Scientist: The target is Mediator of RNA polymerase II transcription subunit 31 from Pneumocystis, with this sequence: MNNNDDILDDVFELRRFEQELEFIQCLASPWYLNFLAQSKYLSCPVFLNYLKYLEYWRRPEYAQFLTYPICLYHLTLLNDEQFRIDISREDLARRMNDEIYYQWLDGQLSTNEVDIKMNDSGVIGGV

The starting nanobody, numbered sequentially along its chain, is: QVQLVESGGGLAQAGGSLRLSCAASGRTSGIDAMAWFRQPPGKEREFVAAGFWSDGTTYYADSVKGRFTISRDNAKNTVYLQMNSLKPEDTAVYYCAAYVSLIGRPFGYRKYWGQGTQVTVSS

The predicted pose of the binder on its target:
Amino acid sequence: MNNNDDILDDVFELRRFEQELEFIQCLASPWYLNFLAQSKYLSCPVFLNYLKYLEYWRRPEYAQFLTYPICLYHLTLLNDEQFRIDISREDLARRMNDEIYYQWLDGQLSTNEVDIKMNDSGVIGGV
Amino acid sequence: QVQLVESGGGLAQAGGSLRLSCAASGRTSGIDAMAWFRQPPGKEREFVAAGFWSDGTTYYADSVKGRFTISRDNAKNTVYLQMNSLKPEDTAVYYCAAYVSLIGRPFGYRKYWGQGTQVTVSS
Repeated sequence: MNNNDDILDDVFELRRFEQELEFIQCLASPWYLNFLAQSKYLSCPVFLNYLKYLEYWRRPEYAQFLTYPICLYHLTLLNDEQFRIDISREDLARRMNDEIYYQWLDGQLSTNEVDIKMNDSGVIGGV
Repeated sequence: QVQLVESGGGLAQAGGSLRLSCAASGRTSGIDAMAWFRQPPGKEREFVAAGFWSDGTTYYADSVKGRFTISRDNAKNTVYLQMNSLKPEDTAVYYCAAYVSLIGRPFGYRKYWGQGTQVTVSS
């Protein structure tokens, strides 16, 4: 039997987990990044500090829940001030979105050949 | 660094009504939820009702469901408990609690308590 004072603690933690899981995965959408930039969230220091807090999703115990792990790549891009400025442009958001669409068309492949072709602008050059 | 002040307690007759208020002050911007608990005489404190500010979801203990309603004033960081159809069993010290999100660790929070307000329901 749980202590009555603590009955909401697990509820609060679960709700916050679900809200932050939903939010971090919204960052997978280039159009959502565009919205954040155009709405001035990406120039707000409080919001940037929140993005830094969301870095915990990179830990394996949290990353396992991500359906769209590309959100972590986009979180990395958001660390760059020039990217935060650039993503306000519709053409950049559209290009990023098109690249994601082509990756979905290719599906899961067991080799790097298709991934290399889709990402050949520097992905496999040095390894 | 959040202070909670309950008010509105007092004496009521069975079948009557009271409305409790809980005003939050200090650094209230991080409050995500507020709740009411009560401690009946000689018993442990028990959950009564809760409201989550992000989406307006509410929860009630079975013993008060349909009789009590939690609500809030969006502008004033105040939560209310409307208590209708009061019973002698509702006699307790009623406490307000606030749940404040922290961003120092994953899902971190801090819970704050008020001093309590006495509700006495006579038969």

Colleague: All structures and outcomes here come from computation, not from measurement.

Scientist: Where does Y99D, in the binder's CDR3, stand against the starting design in predicted binding?

Colleague: Far behind. Y99 rests against the target's L8 and F12, whereas the aspartate mutant has no reliable modelled pose. A short, charged side chain probably cannot cover those hydrophobic residues as a ring does.

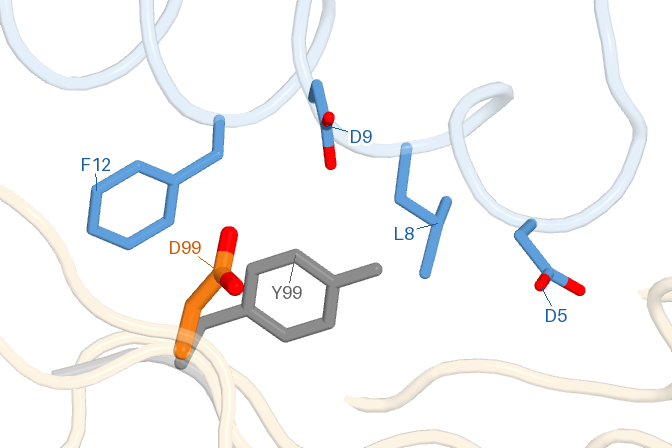
Y99D overlaid on the earlier pose near target D5, L8, D9 and F12, with the old side chain gray, the new one orange and target residues blue. These views use one predicted model apiece and draw its polar contacts as dashes; a bond that most other predictions lack is treated as absent in the text.

Scientist: Is the CDR3 mutant Y109F expected to hold the target as well as the starting design?

Colleague: Yes, and far better, so it becomes the current lead. Phenylalanine keeps the tyrosine's packing against the target's D9, F12 and E13 but gives up its hydrogen bond to D9. Meanwhile, the binder's Y99 gains a hydrogen bond to the D9 backbone. The ring seems to be what matters, and it may settle better without the hydroxyl.

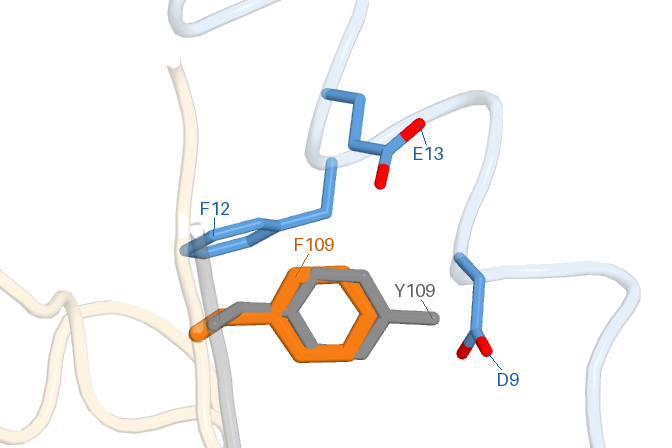
Y109F beside target D9, F12 and E13.

Scientist: True or false: Y99R changes the current lead's predicted binding very little.

Colleague: False; it deteriorates sharply. In the lead, Y99 lies against the target's L8, D9 and F12 and hydrogen-bonds to D9. With arginine, no dependable pose emerges. Either charge now fares badly here, which suggests that the aromatic ring is needed.

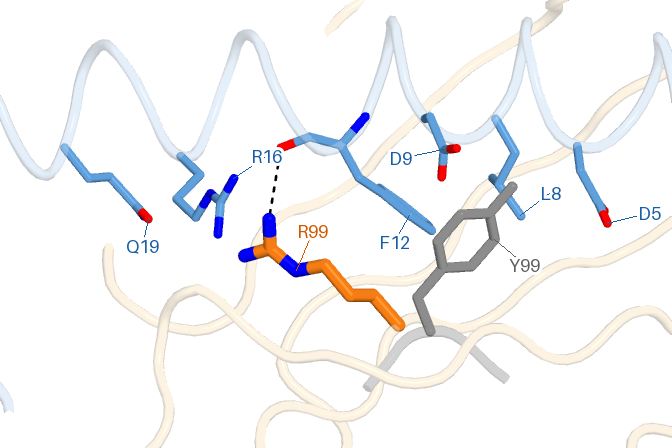
Y99R with target D5, L8, D9, F12, R16 and Q19.

Scientist: Suppose I order P106G, also in CDR3. Should it bind better or worse than the current lead?

Colleague: Much worse, by prediction. The proline nestles against the target's Y56 and Y62, and the glycine mutant cannot be placed with confidence. Glycine removes that packing surface and probably loosens a loop that proline stiffens.

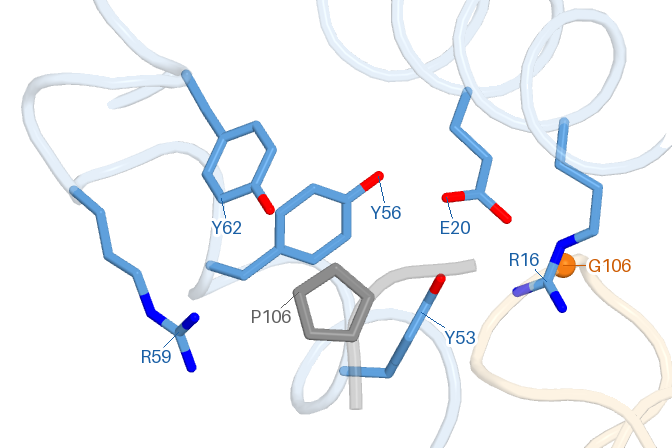
P106G overlaid on the earlier pose near target R16, E20, Y53, Y56, R59 and Y62.

Scientist: What does T57I, in CDR2, do to computed binding strength?

Colleague: It is essentially unaffected, so the lead keeps threonine. Both side chains only graze the target's R15, which may explain the tolerance. Elsewhere, the binder's R105 gains a salt bridge to target E13, while Y99 loses its hydrogen bond to the D9 backbone.

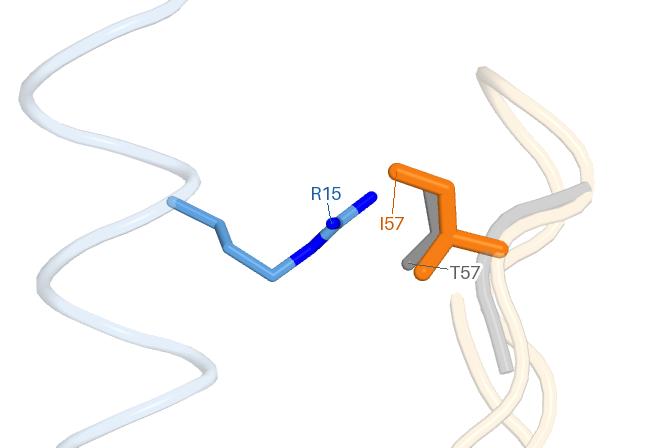
T57I beside target R15.

Scientist: Where does the CDR3 substitution I103W stand relative to the current lead?

Colleague: Ahead in predicted binding, and it joins Y109F in the new lead. Isoleucine packs against the target's Y53, while tryptophan also reaches the target's R16 and Y50. Its broad ring plausibly suits both the tyrosines and the flat, charged end of the arginine.

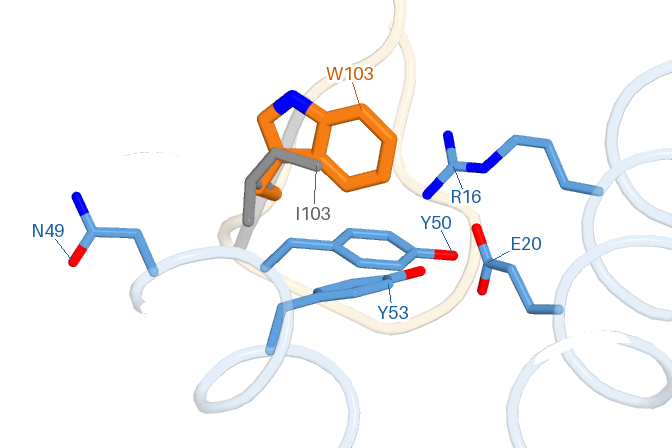
I103W among target R16, E20, N49, Y50 and Y53.

Scientist: Does Y59W, in CDR2, hold on as well as the current lead?

Colleague: Just about as well in the model, and the lead stays unchanged. Either ring sits against the target's V11. The binder's A50 loses contact with target L8, and its F52 with V11, so the larger ring may just redistribute the packing.

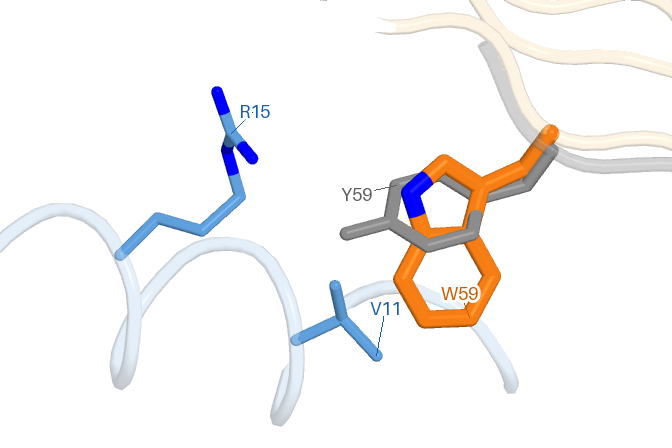
Y59W beside target V11 and R15.

Scientist: True or false: G108Y, in CDR3, makes little difference to predicted binding.

Colleague: False; it falls steeply. G108 hydrogen-bonds through its backbone to the target's R16, and the tyrosine mutant yields no trustworthy pose. The loop may need glycine's small size or unusual backbone angles to lie this close.

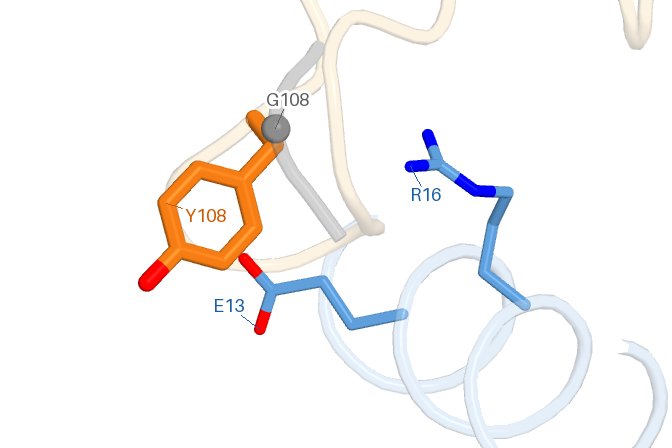
G108Y overlaid on the earlier pose near target E13 and R16.

Scientist: If I order A50Y, in the binder's CDR2, should I expect better or worse binding than the current lead's?

Colleague: Worse; predicted binding drops. Tyrosine touches the target's L8, as alanine does, but the surrounding contacts shift. The binder's F37 gains contact with L8, F52 reaches Q19, and T57 hydrogen-bonds to R15. However, its F47 leaves target I7, and both F52 and Y59 leave V11. The extra bulk probably disturbs the fit along this hydrophobic stretch.

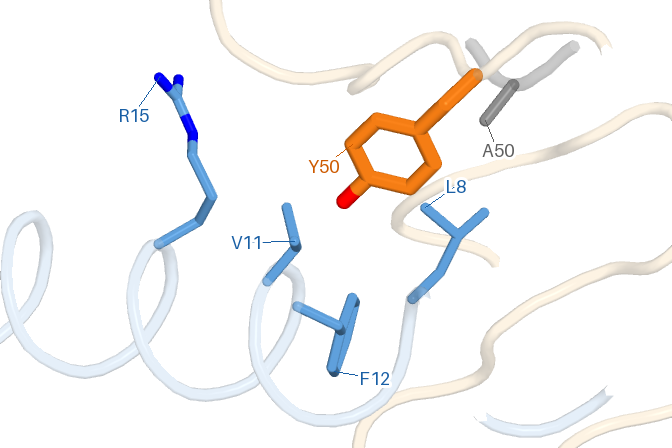
Binder substitution A50Y with target L8, V11, F12 and R15.

Scientist: What is the impact of S101T, in CDR3?

Colleague: Computed binding strength decreases. Serine hydrogen-bonds to the target's R16, while threonine merely brushes R16 and F12. The hydroxyl is still there, but the added methyl may keep it from lining up.

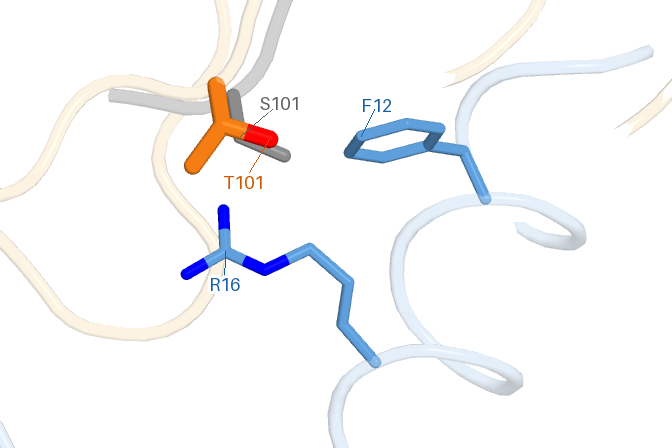
S101T beside target F12 and R16.

Scientist: Where does Y99R stand when it is made in the current lead, which now carries W103?

Colleague: Far behind again in the predictions. Y99 still packs against the target's L8, D9 and F12 and hydrogen-bonds to D9, and arginine again leaves the pose uncertain. Its charge might seem a match for D9, but apparently that cannot replace the ring.

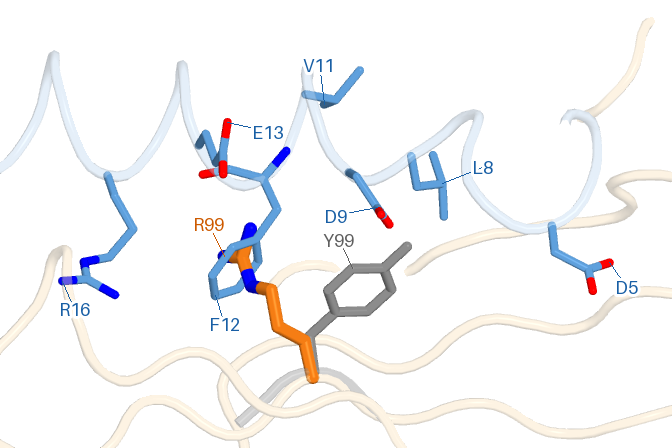
Y99R overlaid on the earlier pose near target D5, L8, D9, V11, F12, E13 and R16.

Scientist: Does F107R, in CDR3, keep the current lead's grip?

Colleague: No, it is predicted to hold on far less well. F107 sits among the target's E13, R16, F17, Y56 and Y62, with a backbone hydrogen bond to Y53. Arginine packs against Y53, Y56 and Y62, hydrogen-bonds to Y56 and forms a salt bridge with E20. But it loses the F17 contact and brings positive charge close to R16. That repulsion and the missing ring probably outweigh the new polar bonds.

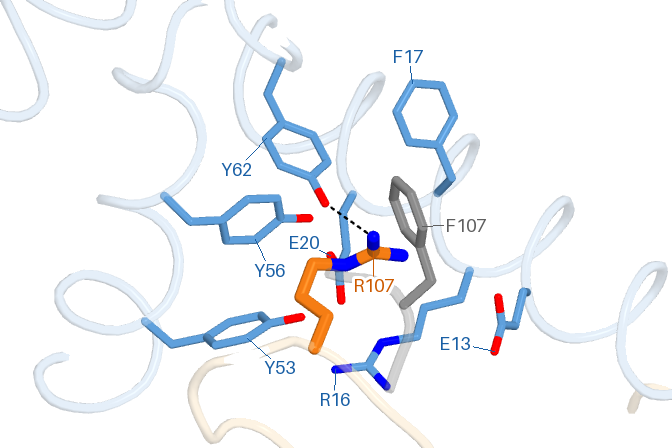
F107R, with the old binder overlaid on the new pose, among target E13, R16, F17, E20, Y53, Y56 and Y62.

Scientist: True or false: D32V, in CDR1, leaves predicted binding much as it is.

Colleague: False; it deteriorates greatly. The aspartate lies against the target's F12, and with valine no convincing pose is found. That contact doesn't explain the result, since valine would seem a reasonable neighbour for a phenylalanine.

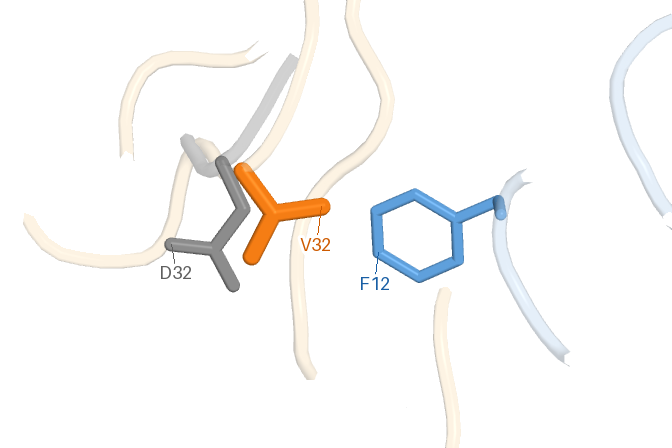
D32V overlaid on the earlier pose beside target F12.

Scientist: Would W103P be a better or worse order than the current lead?

Colleague: Far worse; expected binding drops heavily. Tryptophan spans the target's R16, Y50 and Y53, whereas proline makes no consistent contact. Together with the isoleucine comparison, this suggests that the position rewards reach and surface area. Proline may also distort the loop.

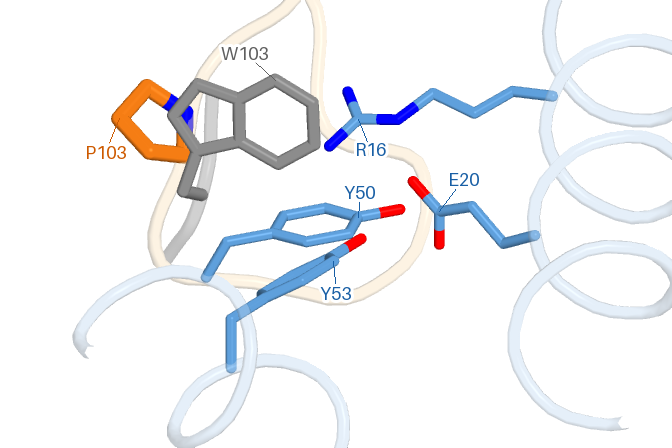
W103P with target R16, E20, Y50 and Y53.

Scientist: How does R105W, in CDR3, affect computed binding strength?

Colleague: It decreases greatly. R105 only skims the target's Y53, yet the tryptophan mutant has no well-defined pose. So light a contact doesn't account for the loss, though an effect on loop shape is possible.

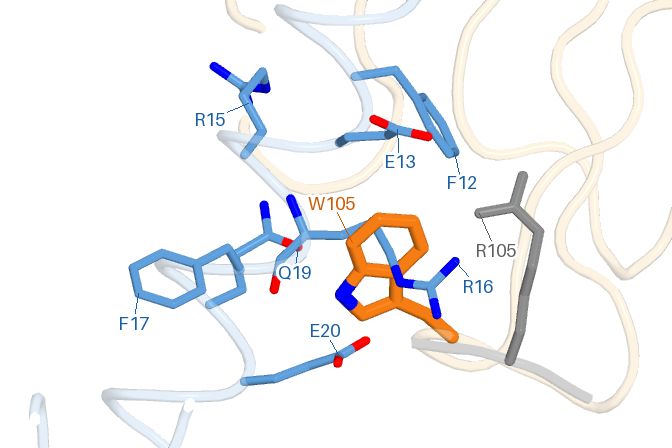
R105W overlaid on the earlier pose near target F12, E13, R15, R16, F17, Q19 and E20.

Scientist: Which design comes out best overall?

Colleague: The one carrying Y109F and I103W. It is predicted to bind far better than the starting design, with moderate confidence in the modelled interface. Its sequence is: QVQLVESGGGLAQAGGSLRLSCAASGRTSGIDAMAWFRQPPGKEREFVAAGFWSDGTTYYADSVKGRFTISRDNAKNTVYLQMNSLKPEDTAVYYCAAYVSLWGRPFGFRKYWGQGTQVTVSS

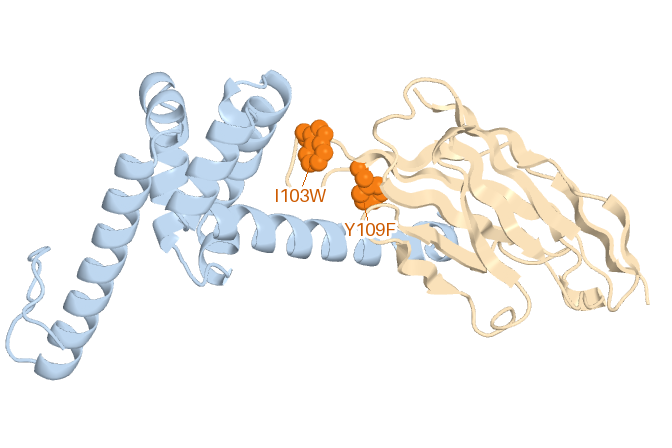
The final complex, with the target pale blue, the binder pale orange and the side chains that differ from the start as orange spheres.

Scientist: So what does this target want from a binder?

Colleague: The predictions favor aromatic CDR3 side chains against a largely helical surface. Binder Y99 and F109 cover the target's F12 and its neighbours, with phenylalanine preferred to tyrosine at 109. Binder W103 spans target R16, Y50 and Y53, while P106 and F107 lie against target Y56 and Y62.

They also favor small residues nearby: binder S101 and G108 hydrogen-bonding to target R16, and A50 against target L8. Salt bridges from binder R45 to target D5, D55 to R15, and K111 to D6 and D9 complete the modelled interface, though no mutant tests them.

The changes to avoid are charge in place of the rings at binder positions 99 and 107, added bulk at 50, 101 and 108, proline at 103 and glycine at 106. Binder D32 and R105 are best kept, for reasons their contacts leave unclear, while 57 and 59 tolerate the substitutions tried without predicted gain.